A phenylalanine in a loop, flanked by aspartates, is the landmark of this site on the DUF4258 domain-containing protein from Paenibacillus. Nearby lie a leucine-bearing helix and the N-terminal tail. All structures and outcomes here are computed, and none is measured.

Target: MSRPQPLDQETLFKLVKALTRKGFYTLTTHAEKRMEERNFTRDEIEYILLHPSIVIGTPRYDNEYKTYKYRIQGEETERSIVITIDFDDLMLIITVI

Starting minibinder: NDEEIVEKAEELLKKAESEEDLKAIVRFVGDPAKRSANVLQNLKVLAMLYLPRPMQKIFQKALKEAAQ

Predicted starting complex, target first:
Amino acid sequence: MSRPQPLDQETLFKLVKALTRKGFYTLTTHAEKRMEERNFTRDEIEYILLHPSIVIGTPRYDNEYKTYKYRIQGEETERSIVITIDFDDLMLIITVI
Amino acid sequence: NDEEIVEKAEELLKKAESEEDLKAIVRFVGDPAKRSANVLQNLKVLAMLYLPRPMQKIFQKALKEAAQ
Repeated sequence: MSRPQPLDQETLFKLVKALTRKGFYTLTTHAEKRMEERNFTRDEIEYILLHPSIVIGTPRYDNEYKTYKYRIQGEETERSIVITIDFDDLMLIITVI
Repeated sequence: NDEEIVEKAEELLKKAESEEDLKAIVRFVGDPAKRSANVLQNLKVLAMLYLPRPMQKIFQKALKEAAQ
């Protein structure tokens, strides 16, 4: 079976917002460390997840997570986050930028 | 065709209330292994969008079993 294509931006944002509203996400230890380094708060992460503006770059398939990573920039900010979705579980926040 | 299957599955998932409903949807989809990887991904997206968490897990398990 071939690898699926990454989600288009419209579908991705609909899903990201839905998962965020339901609380179906978690942060990696790496993401928590990057939040401290960058003065990123949980509220700012949820803001970006609820108000996504654009996917930065081309989503890349990650062999560790076995799915695509998406870099999402929020509305009215330069800040972005990298997430992946395990369709059998949760959204994972991998890092913040 | 694959697009029609996903569209009908979306309608059915929005209304699903029981394990029997979910199994009926999987039977409608047929053998997921004969569908493209995009169809399988889209079905999982729809389940995450429309189903409560326990029902998502039931649907995912039923899809996996049907694809064996």

The binder's helix 3 runs along the site, and helix 4 meets the target's F87, D88 and D89. Each mutant is compared with the parent, the best design so far. Substituted positions are the binder's, and the residues they touch are the target's.

## Mutant 1

Q to N at position 60 shortens a helix 4 residue that hydrogen-bonds to the F87 backbone and rests against D88. Our calculations indicate that this favors complex formation, so it becomes the parent. N60 keeps that bond and adds one to D88, although binder K44 loses its D88 salt bridge. The shorter amide probably fits this loop better.

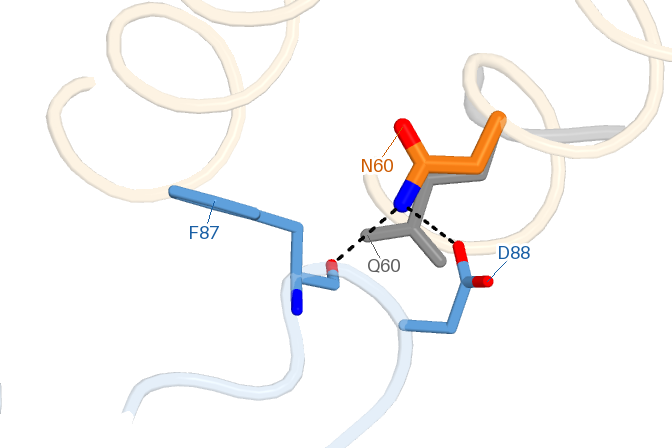
Q to N at position 60 beside target F87 and D88, with the old side chain gray, the new orange and target residues blue. In every panel, a dashed line is a polar contact in that particular model; the description keeps to bonds found in a majority of the models.

## Mutant 2

K to Y at position 44 and L to R at 49 replace residues touching F87 and K14/L15, respectively, while N to Q at 60 restores the original amide. Judged against the parent, the predicted hold is far looser. No reliable pose emerges. Arginine may sit poorly beside positive K14 and nonpolar L15, but its effect is not isolated.

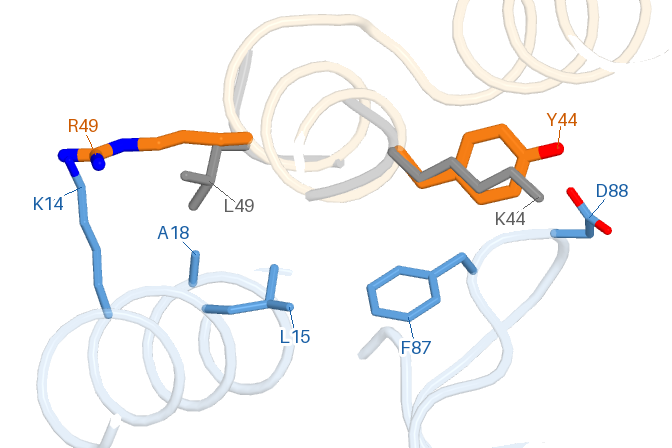
Substitutions at 44 and 49, overlaid on the parent's pose, near target K14, L15, F87 and D88.

## Mutant 3

A to Y at position 37 and N to Q at 42 alter residues that meet R3/P4 and graze L7. L to Y at 49 changes the K14/L15 contact, and R to F at 53 replaces the partner of F24 and D89. Binding-wise, the mutant is predicted to be severely impaired. Its placement is uncertain; added bulk and lost charge are both plausible causes.

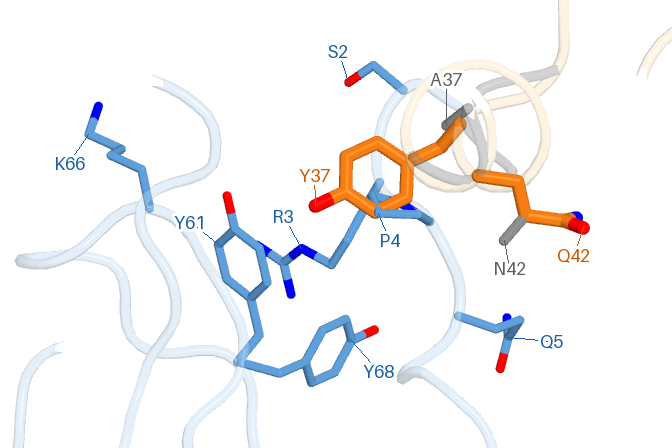
Substitutions at 37 and 42, overlaid on the parent's pose, near target S2, R3, P4 and Q5.

## Mutant 4

R to G at position 53 removes a helix 4 side chain that lies against F24, salt-bridges to D89 and hydrogen-bonds to its backbone. Against the parent, it likely loses on predicted binding. Glycine makes no lasting contact, suggesting that arginine's reach and charge matter.

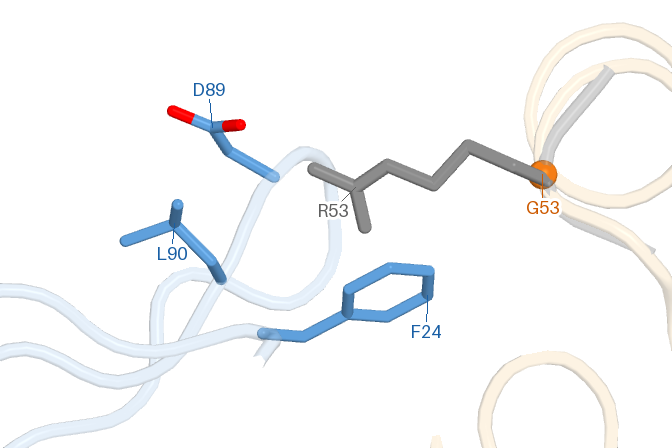
R to G at position 53 near target F24, D89 and L90.

## Mutant 5

V to T at position 29 and A to V at 33 change helix 2 residues without steady target contacts. V to I at 45 enlarges one nestled among L7, L15 and F87. Flagging this mutant: probably far looser than the parent in the model. I45 loses L7, and binder N38 and Q41 lose their Q5 backbone bonds, although K44 regains its D88 salt bridge. Extra bulk at 45 or a disturbed helix 2 could be displacing helix 3.

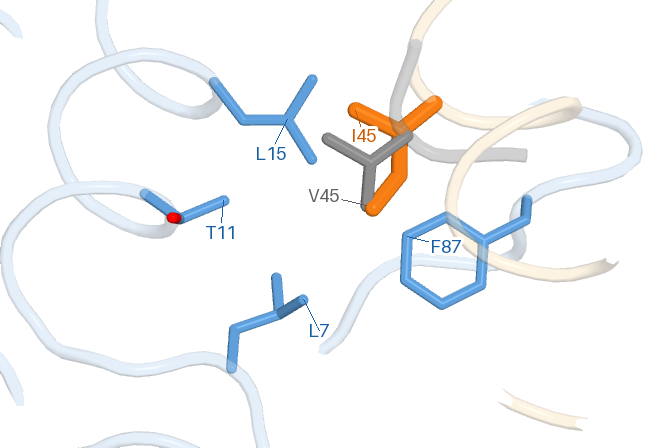
V to I at position 45 among target L7, T11, L15 and F87.

## Mutant 6

A to P at position 37 and N to D at 38 change residues meeting R3/P4 and Q5. N to M at 42 replaces one that grazes L7, and K to R at 44 one touching F87. What these substitutions produce is tighter predicted binding, and all carry forward.

P37 adds S2, D38 adds P4 while holding the Q5 backbone, and M42 reaches T11. Binder R44 and K64 form salt bridges with D88, while N60 loses its bond there. Fuller coverage of the tail and better charge pairing may both help, but the credit cannot be divided.

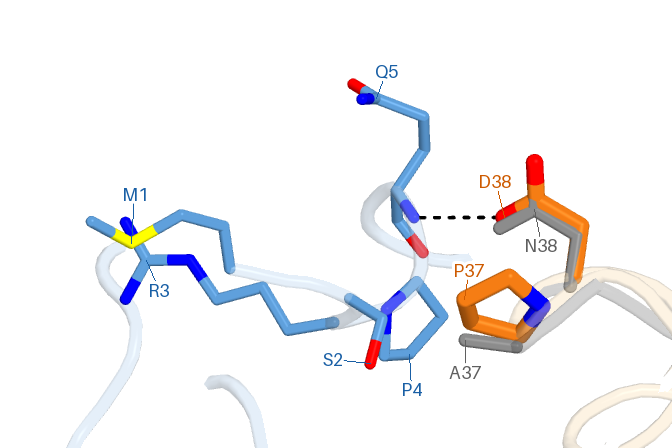
A to P at position 37 and N to D at 38 along target M1 through Q5.

## Mutant 7

P to W at position 37 alters the contact with S2 through P4, R to N at 53 that with F24 and D89, and N to Q at 60 the F87 backbone bond. Calculations indicate that this strongly disfavors complex formation. No dependable pose results; tryptophan may crowd the tail, and asparagine cannot form a salt bridge.

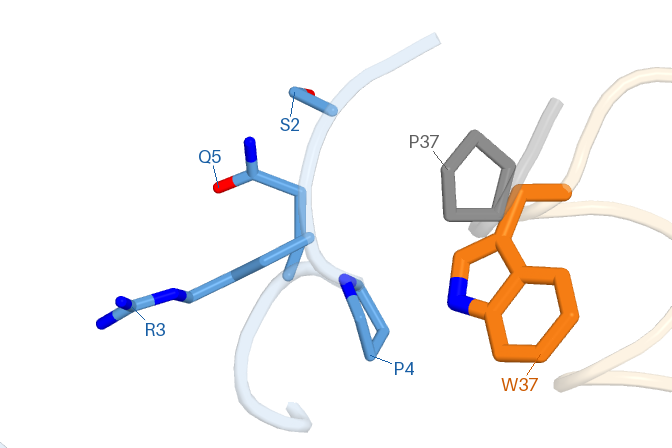
P to W at position 37 near target S2, R3, P4 and Q5.

## Mutant 8

R to G at position 53 returns in the current parent, where arginine still engages F24 and D89. The modelled hold on the target is looser. Both contacts vanish again, supporting a role for arginine in either background.

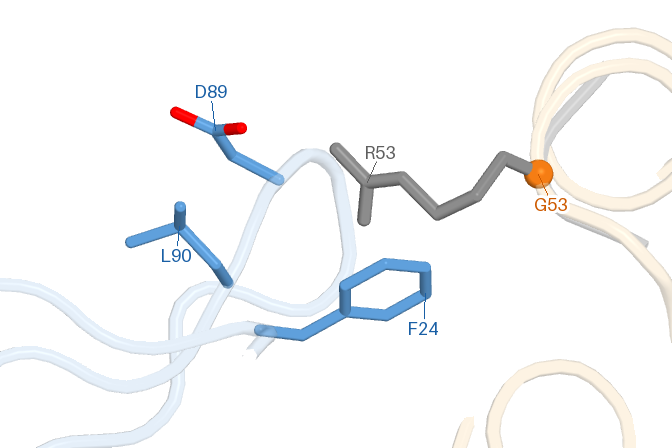
R to G at position 53 beside target F24, D89 and L90.

## Mutant 9

M to L at position 48 changes the residue spanning L15, L19, I85 and F87. With it come L to M at 49, against K14/L15; Y to K at 50, grazing K14; and N to M at 60, bonded to the F87 backbone. Predicted binding is greatly impaired. The model cannot place the binder reliably. Altered nonpolar fit, repulsion from K14 and the missing amide are all candidates.

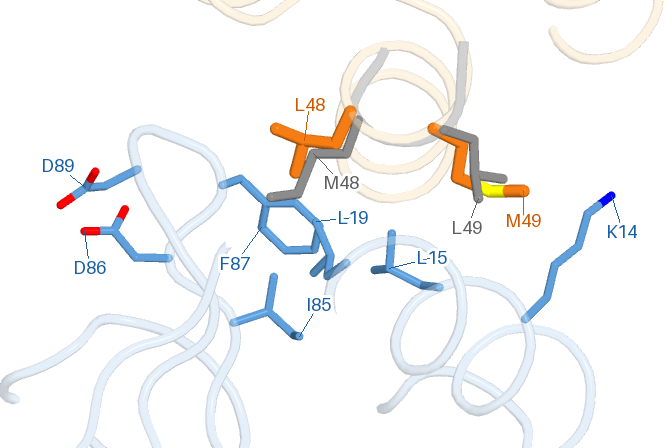
Substitutions at 48 and 49, overlaid on the parent's pose, near target K14, L15, L19, I85 and F87.

## Mutant 10

L to G at position 51 affects the loop between helices 3 and 4, where leucine has no steady target contact. It likely loses on computed binding, by a wide margin. Yet the G51 backbone bonds to K22, and binder R53 gains L90. Contacts do not explain the result; leucine may support the binder's own fold.

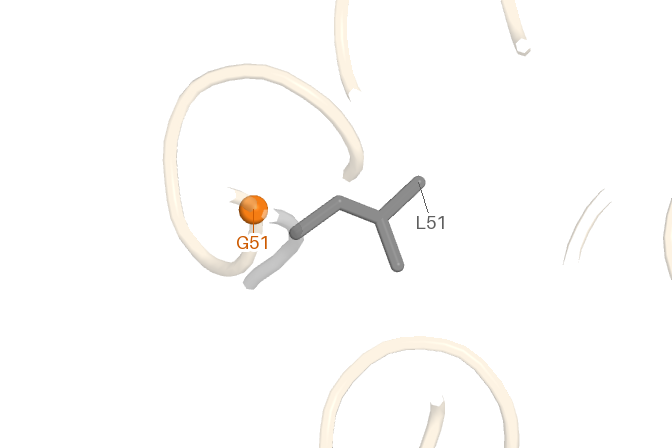
L to G at position 51, with no target residue close enough to draw.

## Mutant 11

L to Y at position 49, R to W at 53 and N to S at 60 replace the partners of K14/L15, F24/D89 and the F87 backbone, respectively. The model flags this mutant as probably much looser than the parent. Its pose is unresolved. The rings may be too bulky, and tryptophan cannot pair with D89's charge.

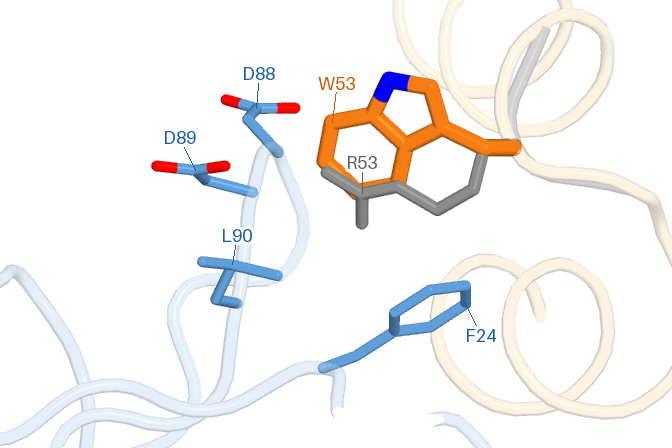
R to W at position 53, overlaid on the parent's pose, near target F24, D88, D89 and L90.

## Mutant 12

D to I at position 38 changes the contact with P4 and Q5, R to K at 44 that with F87 and D88, and R to H at 53 that with F24 and D89. The result is much weaker predicted binding. No trustworthy pose forms, possibly because isoleucine has no polar group for Q5 and histidine is short and mostly uncharged.

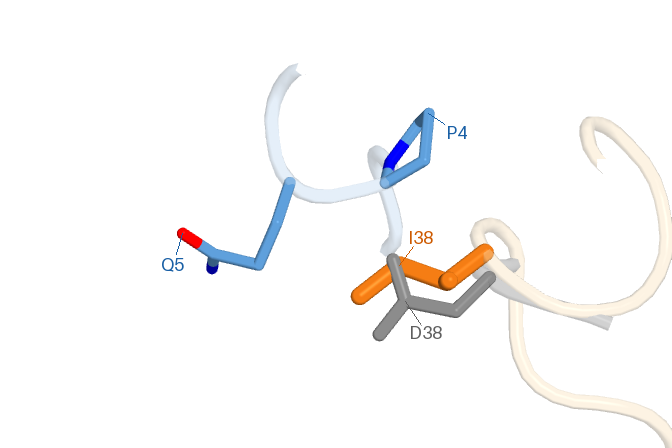
D to I at position 38, overlaid on the parent's pose, beside target P4 and Q5.

## Mutant 13

D to E at position 38 and Q to K at 41 alter residues bonded to the Q5 backbone, the latter also touching P4, L7 and F87. L to R at 49 changes the K14/L15 contact, and K to E at 64 reverses the charge paired with D88. Our calculations indicate that complex formation is heavily disfavored. Placement is uncertain, but like charges could now meet at both K14 and D88.

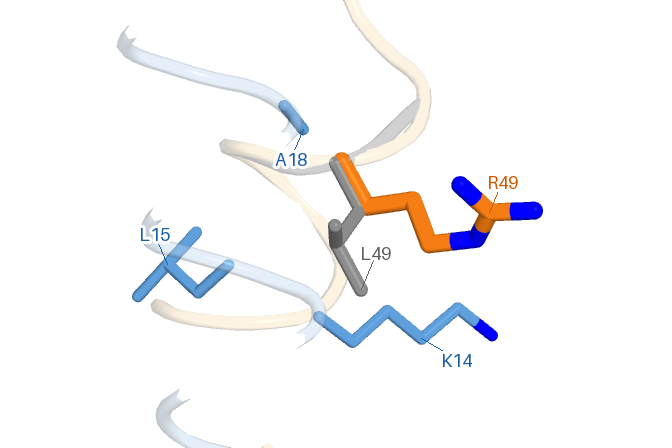
L to R at position 49, overlaid on the parent's pose, near target K14, L15 and A18.

## Mutant 14

D to E at position 31 changes a helix 2 residue without steady target contact. R to K at 44 alters the partner of F87 and D88, and L to I at 49 that of K14 and L15. The predicted hold is firmer, making this the parent.

I49 adds A18 and bonds through its backbone to K22. Binder E10 gains a salt bridge with K14, and binder Q56 bonds to the F87 backbone. E31 makes no contact, and K44 lacks the D88 salt bridge. Isoleucine's branching may suit the target helix, though it is not tested alone.

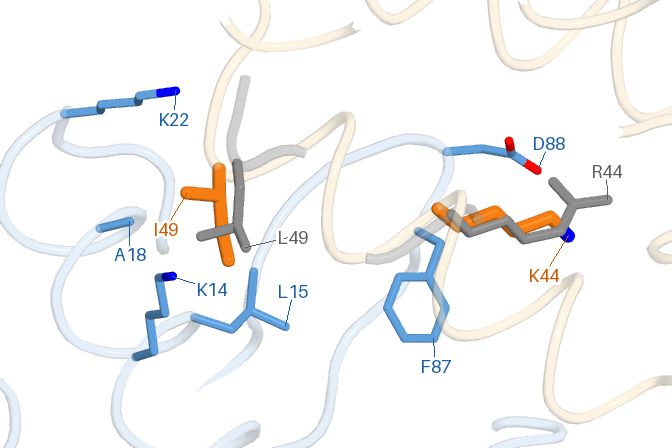
L to I at position 49 and R to K at 44 near target K14, L15, A18, K22, F87 and D88.

## Mutant 15

K to L at position 44 changes an F87 contact, and M to I at 48 the residue spanning L15, L19, I85 and F87. Y to F at 50 and Q to W at 56 replace hydrogen-bond partners of K14 and the F87 backbone. Binding is predicted to be impaired. I48 misses I85, F50 loses K14, and W56 lies against F87 through D89 without the bond. Binder E10 also loses K14. The added packing apparently cannot offset these losses.

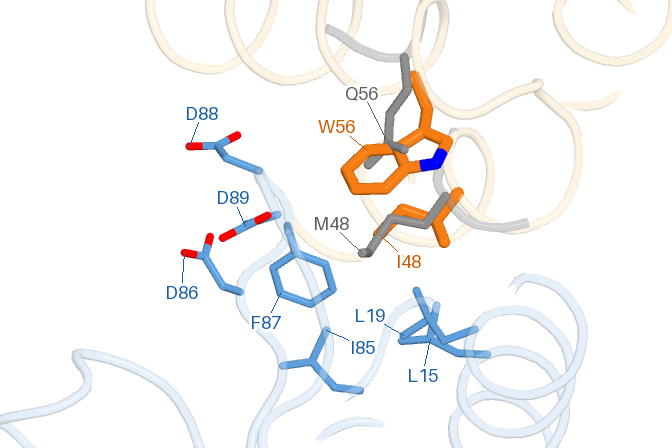
M to I at position 48 and Q to W at 56 near target L15, L19 and I85 through D89.

## Mutant 16

R to S at position 35 replaces a residue grazing M1, V to A at 45 one among L7, L15 and F87, and Q to N at 56 one bonded to the F87 backbone. This likely ties on predicted binding, and the parent stays. A45 retains only L7, N56 merely brushes F87, and binder I49 loses A18. These contacts may be dispensable, or the effects may cancel.

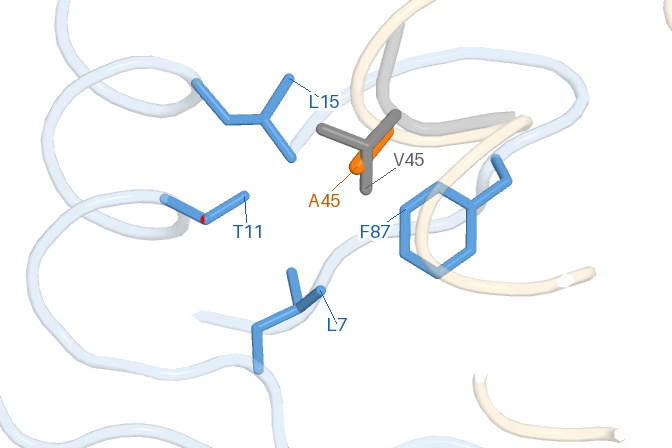
V to A at position 45 among target L7, T11, L15 and F87.

## Mutant 17

Q to S at position 41 shortens the residue touching P4, Q5, L7 and F87. M to I at 48 and I to L at 49 reshape contacts with the target helix and, for 48, with I85 and F87. Flagging this mutant: probably far looser in the model. S41 keeps only P4, I48 again misses I85, and L49 keeps only L15. Binder E10 and Y50 also lose K14. The combined thinning of the interface is the likely cause.

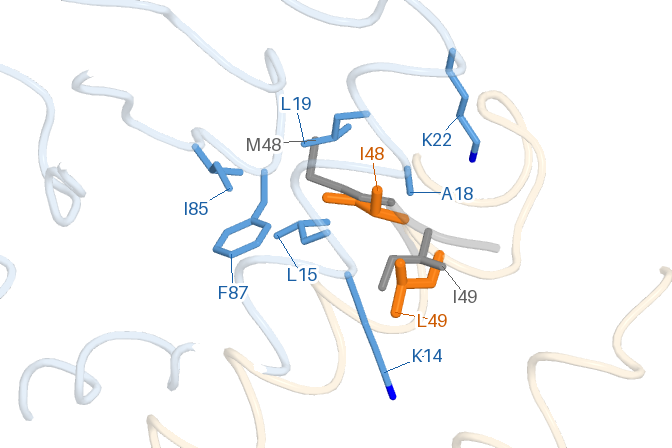
M to I at position 48 and I to L at 49 near target K14, L15, A18, L19, K22, I85 and F87.

## What the target wants

Mutant 14 is the best overall, with a confidently modelled interface and far better predicted binding than the start. It carries E31, P37, D38, M42, I49 and N60.

Final design: NDEEIVEKAEELLKKAESEEDLKAIVRFVGEPAKRSPDVLQMLKVLAMIYLPRPMQKIFNKALKEAAQ

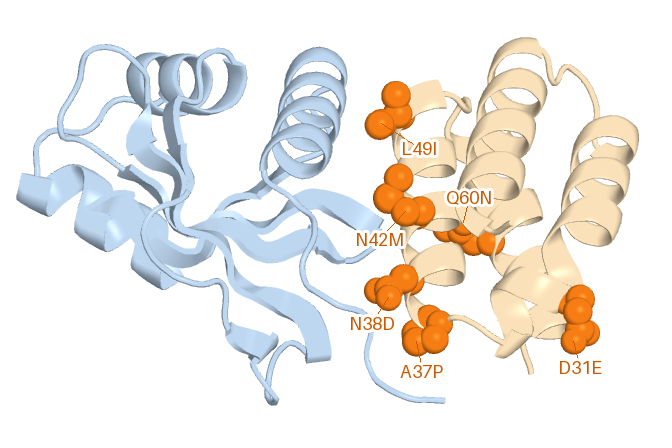
The final complex, with the target pale blue, the binder pale orange and side chains that differ from the start as orange spheres.

The predictions favor a nonpolar center on binder helix 3: a long, flexible M48 reaching target L15, L19, I85 and F87, with I49 against the target helix and a small residue at 45. Along the target's tail, they favor compact P37, with D38 and Q41 bonding to the Q5 backbone. Most of these preferences come from combined substitutions and remain tentative.

Single substitutions give firmer support to binder R53 for target F24 and D89, the short amide N60 for the F87 loop, and L51 in the binder's own loop. The predictions argue against glycine at 51 or 53 and, less certainly, against aromatics at 37, 49 or 53, positive charge facing target K14, and negative charge facing target D88.